Q: An alanine in a target helix offers a binder only a methyl group and its backbone, and the site here is built around one. The target is a bacterial DUF6948 domain-containing protein, and the binder is a nanobody.

Target sequence: MIGKTCIIRTNSAGVFLGTVKERKGKEVLLTDARRIWYWDGAATLSQLANEGTSKPGNCKFPAPVAEVLLTEAIEIIPATEAAIASIAAVPAWKK

Starting nanobody: EVQLVESGGGLVQAGGSLRLSCVASGIAIGDNNIAWYRQPPGNERDWVATIVGDKLYYADSVKGRFTVSRDNAKNTLYLQMNSLEPEDTATYYCWDYNNKIWGQGTLVTVSS

Here is the predicted structure of the unmutated complex.
């Protein structure tokens, strides 16, 4: 998992796409991390990790942050290159 | 009015090269996330490559053979296609994620 770009579900802080820099227990340090606040165009995180989104305009993904430490990761799914490109291409959601 | 216009398609022998252009109007092409897709005859559109800021992404089937570049002064995105194979035969489209708009496409035919 280290060095791979993954989708991470946390117990209570939502979902992220990021590059795994470090893991210890349930903690995951991500670089170039993008919160997946709301997604459409994929039935599950598995589909999102394999294919990306078919409805990028309906997704709400903020601009990435350089690093985030997730303190309670519960699943970590490596993303395909196509999924990474799809998620990256979603325009930044901001107010 | 946002518009994307592809050009540069044509007939080429296997092993050959072509450069496709996607000219934008109504937007600055460097501000938007843009992709190249292709539709082989009788098939669905397949993702080819995407540019987001300075980051480039390529489908495995074209990696190492195709290169995306951008000329902001000409408001144009390019797809340089090298080592073309008959399986690359398709209509090539550019897609703007920010405005949700397709170009009209340009046909590439690669003969064996």
């Amino acid at each position: 998992m280290i060095g791979k770009t993954c989708i991470i579900r946390t117990n209570s802080a939502g979902v992220f796409l990021g590059t795994v820099k470090e893991r210890k227990g349930k903690e995951v340090l991500l670089t170039d991390a993008r919160r997946i606040w709301y997604w459409d165009g994929a039935a599950t995180l598995s589909q999102l990790a394999n294919e990306g989104t078919s409805k990028p305009g309906n997704c709400k993904f903020p601009a990435p942050v350089a690093e985030v430490l997730l303190t309670e990761a519960i699943e970590i799914i490596p993303a395909t290159e196509a999924a990474i490109a799809s998620i990256a291409a979603v325009p930044a959601w901001k107010k | 009015e946002v518009q994307l216009v592809e050009s540069g398609g044509g007939l080429v022998q296997a092993g050959g090269s072509l450069r496709l252009s996607c000219v934008a109007s109504g937007i600055a092409i460097g501000d938007n996330n843009i992709a190249w897709y292709r539709q082989p005859p009788g098939n669905e559109r397949d993702w080819v490559a995407t540019i987001v800021g300075d980051k480039l992404y390529y489908a495995d089937s074209v990696k190492g053979r195709f290169t995306v570049s951008r000329d902001n002064a000409k408001n144009t995105l390019y797809l340089q296609m090298n080592s073309l194979e008959p399986e690359d035969t398709a209509t090539y489209y550019c897609w703007d994620y920010n405005n949700k708009i397709w170009g009209q496409g340009t046909l590439v035919t690669v003969s064996s």

How do they meet?

A: All structures and effects on binding here come from computation, not from an assay. Numbering runs sequentially along each chain, with no antibody scheme, and residues are the binder's unless marked as the target's.

That alanine is target A89. N33 in CDR1 lies against it and hydrogen-bonds to its backbone. Along the same helix, framework W47 covers target A82 and A85, while in CDR2, V52 meets target A88 and A89 and Y57 meets target I84, A85 and A88. In CDR3, Y97 bridges target P56 and A89, N98 touches target P91, and K100 touches target G57. Binder K55 forms a salt bridge with target D32.

Q: The first step makes two swaps, D54->E in CDR2 and N99->T in CDR3. Is this variant predicted to bind worse than the start, our initial baseline?

A: Yes, worse, so it is dropped. Neither position holds a steady target contact before or after. Elsewhere W47 gains target E81 and N98 loses target P91, but the contacts give no clear cause.

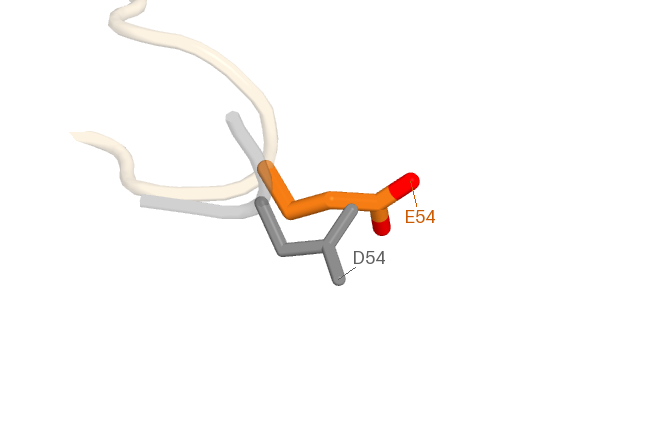
D54->E, with no target residue near enough to draw; close-ups show old side chains in gray, new ones in orange and target residues in blue. In every panel, a dashed line is a polar contact in that particular model; the text counts only contacts that most of the models share.

Q: How is D54->E with W95->Y in CDR3 predicted to fare against the baseline?

A: It fares better and becomes the baseline. One swap lengthens an acid and the other shrinks an aromatic ring. Neither position engages the target steadily in either form, so the gain is unexplained.

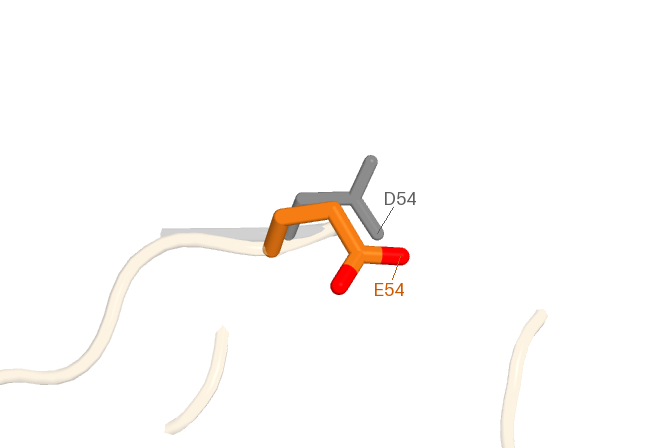
D54->E, with no target residue in range.

Q: Do V52->Y and K55->H in CDR2 make a poorer binder in the model?

A: Yes, far poorer, with no reliable placement on the target. In the baseline V52 rests on target A88, and binder K55 only grazes target D32. Tyrosine may be too bulky for the valine's spot, though the histidine could also contribute.

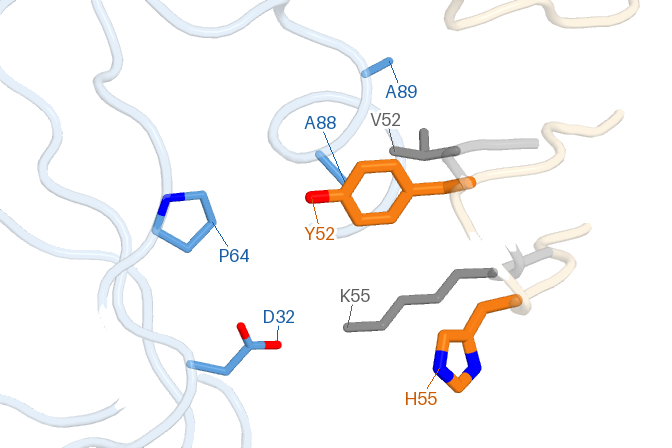
V52->Y and K55->H overlaid on the baseline's pose, with target D32, P64, A88 and A89.

Q: Is predicted binding worse with L56->T in CDR2 and K100->E in CDR3?

A: No, it's better, and both swaps are kept. K100 only brushes target G57, whereas E100 hydrogen-bonds to that residue's backbone and lies against target K55 and P56. An acid plausibly suits the neighborhood of a lysine better than another positive charge does. W47 also gains target E81, and T50 in CDR2 gains target A85, while Y97 loses a contact with target P91. Position 56 has no steady contact either way, but its share cannot be separated.

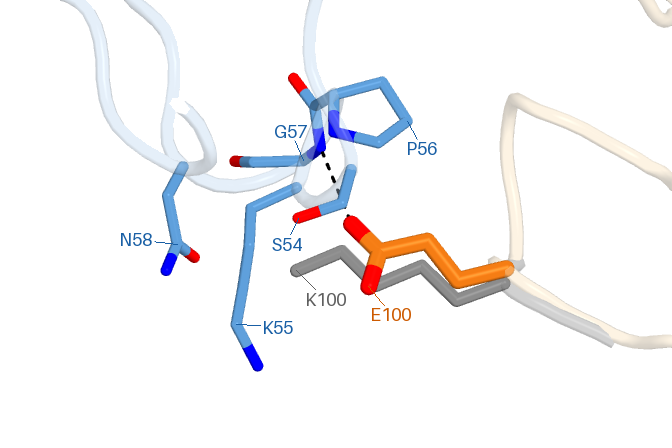
K100->E, with the old binder laid onto the new pose beside target K55, P56 and G57.

Q: What is the prediction for Y58->G in CDR2 with Y95->R?

A: It fares worse, and the baseline stays. Position 58 skims target E81 either way. Y95 lightly touches target S54 and P56, and arginine keeps only the latter. K63 gains a salt bridge with target E81, but T50 loses target A85 and E100 loses target K55 and P56. The two rings may help position their neighbors.

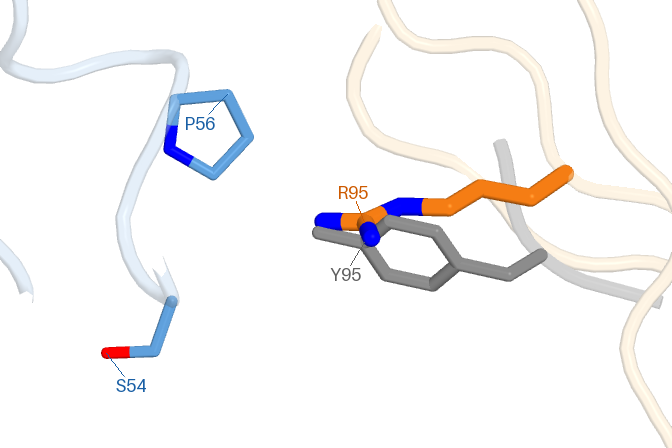
Y95->R near target S54 and P56.

Q: Is the T50->Q, N98->D variant expected to be a poorer binder?

A: Yes, much poorer, and the model cannot dock it convincingly. In the baseline T50 sits on target A85, and N98 is at the fringe of target P91. The longer glutamine may crowd the helix, although the new charge at 98 is also a suspect.

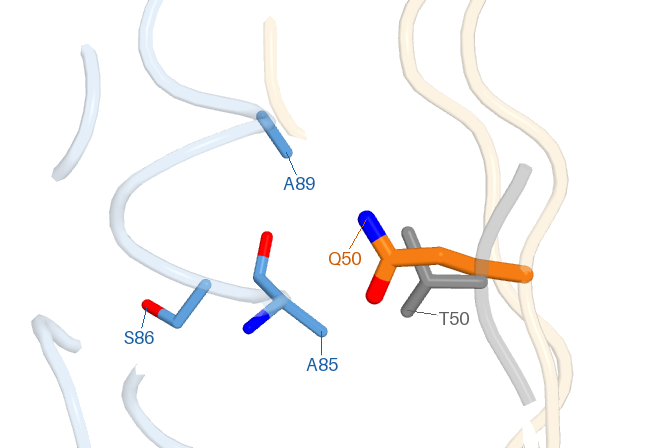
T50->Q overlaid on the baseline's pose, with target A85, S86 and A89.

Q: Is N33->D with E100->G predicted to bind worse?

A: Yes, far worse, with no dependable pose. Both swaps alter residues that hydrogen-bond to the target's backbone. Aspartate lacks the amide donor N33 can offer target A89, and glycine has no side chain to reach target K55, P56 or G57. Either loss could matter.

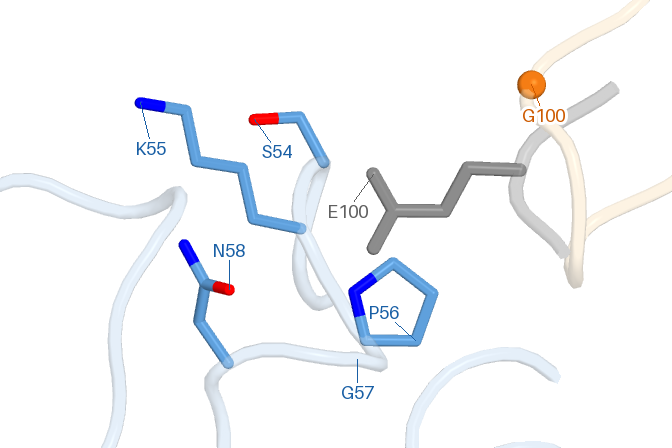
E100->G beside target K55, P56 and G57.

Q: How does N98->Q with E100->K compare in the model?

A: It fares worse. Q98 settles more fully on target P91 than asparagine does, and K63 pairs with target E81. However, K100 merely grazes target G57, giving up glutamate's hydrogen bond and its contacts with target K55 and P56, and T50 leaves target A85. This supports a preference for glutamate at 100.

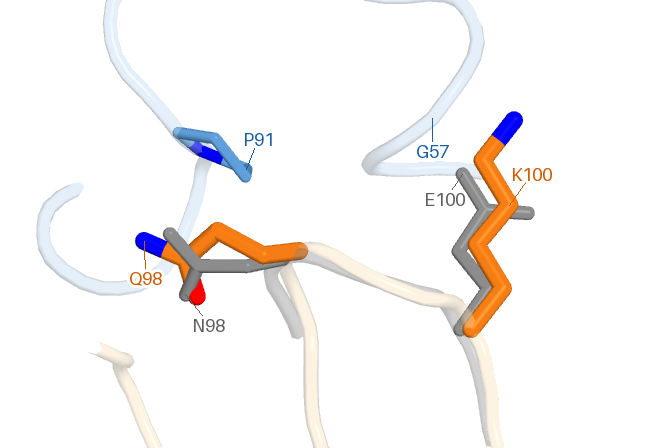
E100->K and N98->Q, with the old binder laid onto the new pose near target G57 and P91.

Q: Do Y58->K and Y97->R give a poorer predicted binder?

A: Yes, by a wide margin, and no credible complex emerges. Y58 is peripheral, just reaching target E81, but Y97 spans target P56 and A89. A flexible, charged arginine is probably a poor substitute for a ring on those nonpolar surfaces.

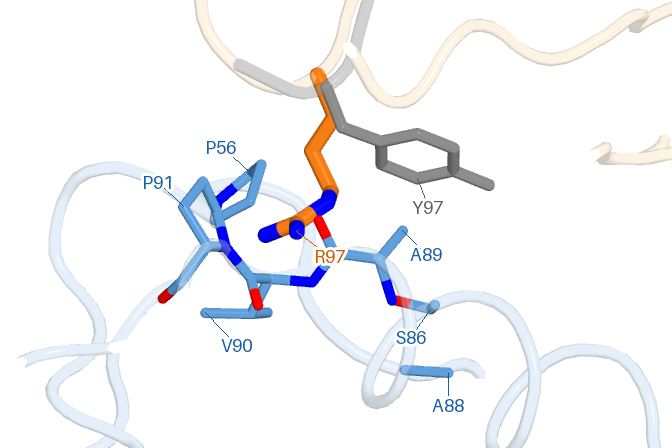
Y97->R overlaid on the baseline's pose, with target P56, A89 and P91.

Q: Is binding computed to be worse with Y58->W and Y97->L?

A: Yes, far worse, and the nanobody docks differently. L97 keeps target A89 but trades target P56 for P91, while position 58 moves from the edge of target E81 to the edge of target S54 and K55. Being hydrophobic may not suffice at 97, though the tryptophan could also drive the shift.

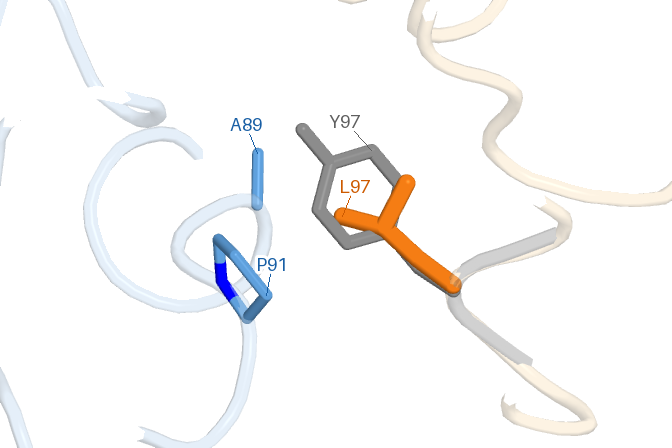
Y97->L, with the old binder laid onto the new pose near target A89 and P91.

Q: How are N33->E and V52->P expected to fare?

A: Much worse, with no trustworthy pose. In the baseline both positions touch target A89, and V52 also covers target A88. Glutamate brings charge without a hydrogen-bond donor, and proline may distort CDR2.

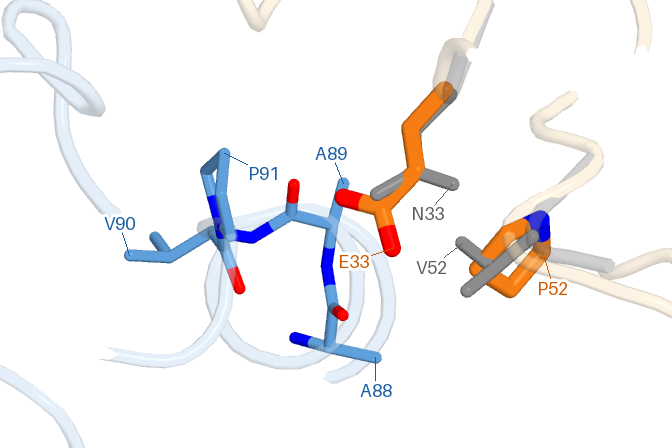
N33->E and V52->P overlaid on the baseline's pose, with target A88, A89 and P91.

Q: Is the Y58->T, E100->R variant a poorer binder by prediction?

A: Yes, far poorer. Position 58 still skims target E81. R100 keeps a hydrogen bond to the backbone of target G57 and rests against it, but loses target K55 and P56, so that bond alone seems insufficient. Binder K55 pairs with target D32 and Y97 gains target P91, yet W47, T50 and V52 lose target E81, A85 and A89, respectively.

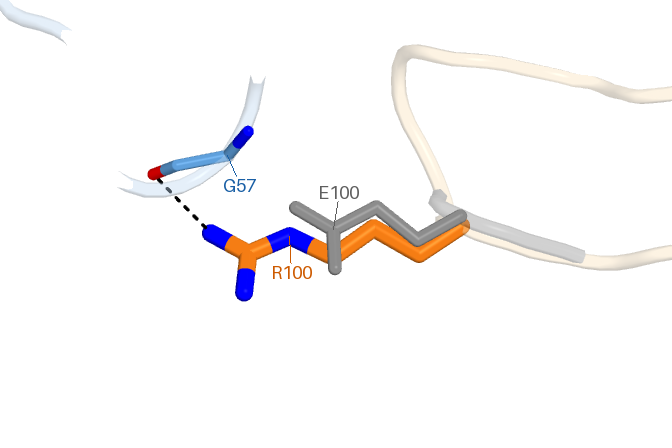
E100->R, with the old binder laid onto the new pose at target G57.

Q: Does the model rate T50->F with E100->M worse at binding?

A: Yes, far worse, and it finds no convincing placement. Phenylalanine may be too large where threonine meets target A85. Methionine has roughly glutamate's reach toward target K55, P56 and G57, but lacks its charge and strong hydrogen bonding.

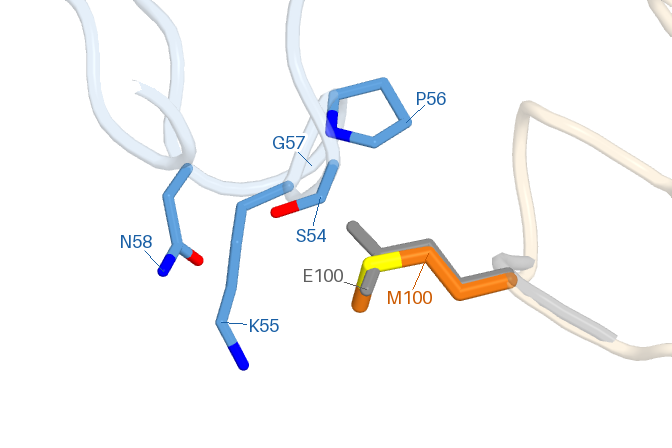
E100->M overlaid on the baseline's pose, with target K55, P56 and G57.

Q: What is the computed outcome for N33->V with N98->Q?

A: It fares far worse. V33 still touches target A89 but cannot make asparagine's hydrogen bond. Q98, in place of a faint contact with target P91, now bonds to the backbone of target A89. Y57 gains target E81 and E100 forms a salt bridge with target K55, while V52 loses target A89 and Y97 loses target P56. The new polar contacts apparently do not replace the original fit.

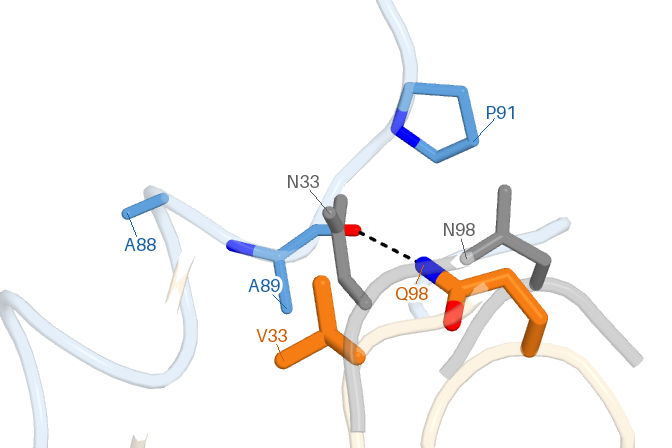
N33->V and N98->Q with target A88, A89 and P91.

Q: Do Y97->L and E100->Q make a poorer modelled binder?

A: Yes, much poorer, in a different pose. Leucine again touches target A89 and P91 instead of bridging to target P56. Q100, though shaped like glutamate, has no steady contact. Both positions thus let go of the target's stretch from K55 to G57, which may explain the move.

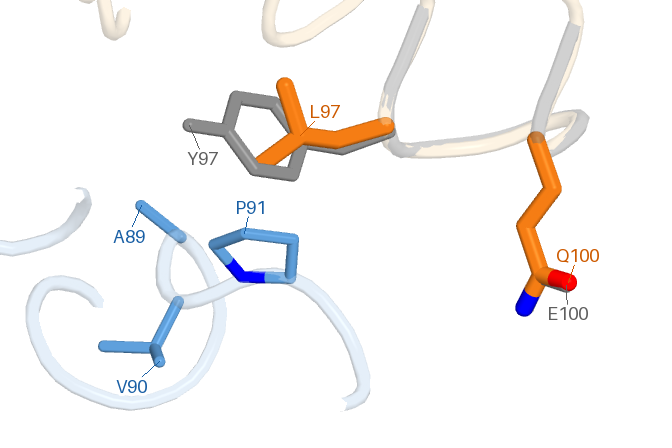
Y97->L and E100->Q, with the old binder laid onto the new pose near target A89, V90 and P91.

Q: Is N33->V with T50->F expected to bind worse?

A: Yes, far worse, and the docking changes. V33 leaves target A89 and its backbone for target P91. F50 lands on target P56, G57 and P91 instead of A85, consistent with a ring not fitting the threonine's place.

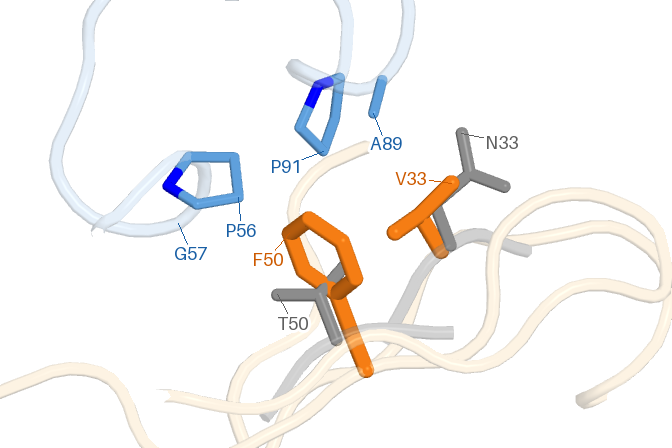
T50->F and N33->V, with the old binder laid onto the new pose near target P56, G57, A89 and P91.

Q: How do Y58->V and Y97->K fare in the prediction?

A: Far worse, with no reliable pose. Y58 has only its slight contact with target E81 to lose, so the likelier cause is lysine replacing the ring between target P56 and A89.

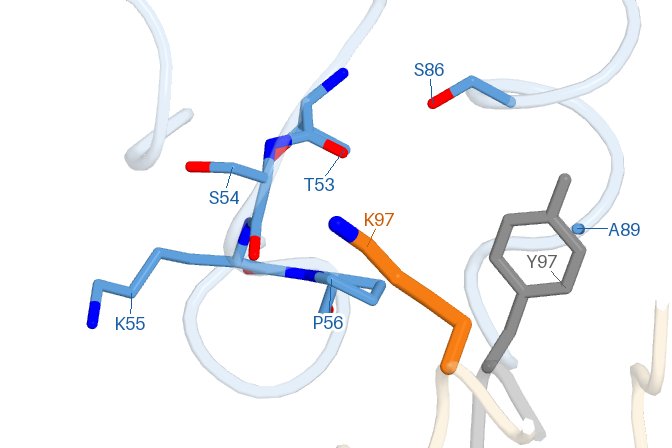
Y97->K overlaid on the baseline's pose, with target K55, P56 and A89.

Q: Is the variant with I34->Y in CDR1 and N99->T a poorer predicted binder?

A: No, it is a better one and becomes the baseline. Neither position contacts the target steadily, before or after. Y34 might influence neighboring N33, but the contacts do not show why the pair helps. N99->T also appears in the unsuccessful first step, so its effect alone is unknown.

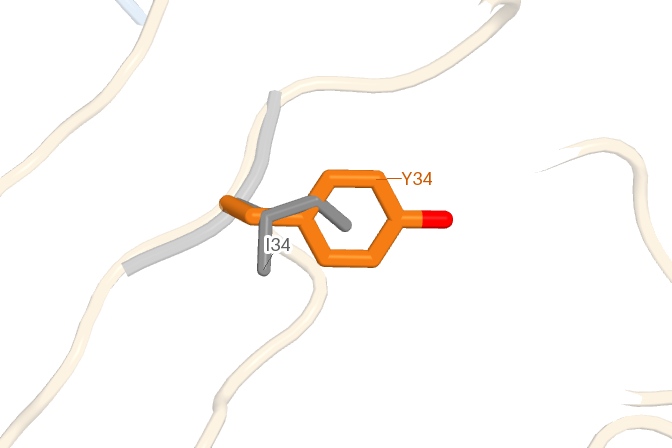
I34->Y, with no target residue close enough to show.

Q: Is predicted binding worse with T50->I and Y57->L in CDR2?

A: Yes, far worse, without a dependable pose, so the baseline stands. Isoleucine adds bulk and removes a hydroxyl beside target A85, while leucine probably cannot cover target I84, A85 and A88 as the broad tyrosine does.

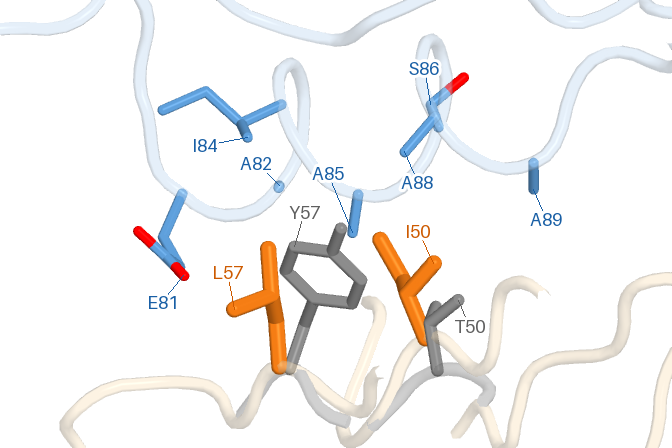
Y57->L and T50->I overlaid on the baseline's pose, with target I84, A85, A88 and A89.

Q: Which design is best overall?

A: The one carrying I34->Y, D54->E, L56->T, W95->Y, N99->T and K100->E. It is predicted to bind far better than the start, with a confidently modelled interface.

Final sequence: EVQLVESGGGLVQAGGSLRLSCVASGIAIGDNNYAWYRQPPGNERDWVATIVGEKTYYADSVKGRFTVSRDNAKNTLYLQMNSLEPEDTATYYCYDYNTEIWGQGTLVTVSS

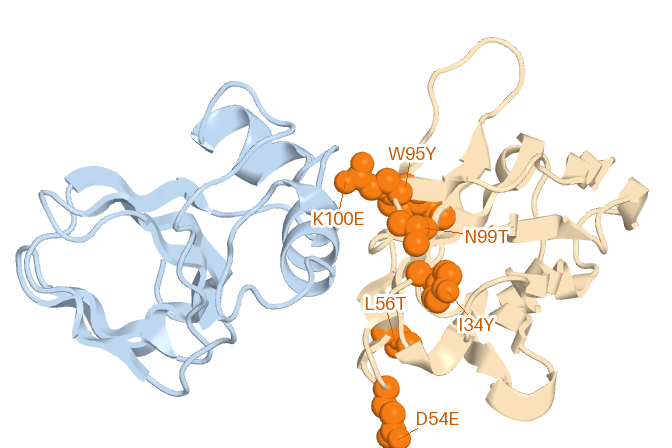
The final complex, with the target in pale blue, the binder in pale orange and the changed side chains as orange spheres.

Q: What does this target want from a binder?

A: The predictions favor a close fit over its alanine-rich helix: broad aromatic rings from W47 and Y57, with compact T50 and V52 against target A85, A88 and A89. They favor the amide of N33 at the backbone of target A89, and the ring of Y97 spanning target A89 and P56. At 100 they favor glutamate, which lies against target K55 and P56 and hydrogen-bonds to the backbone of target G57.

They disfavor extra bulk at 50 or 52, acids or valine at 33, leucine at 57 or 97, and positive charge at 97 or 100. Every variant replacing Y58 also does worse, despite its marginal contact. Since swaps come in pairs, these preferences are inferences. The improvements largely involve positions without steady target contacts, leaving the residues that grip the helix intact.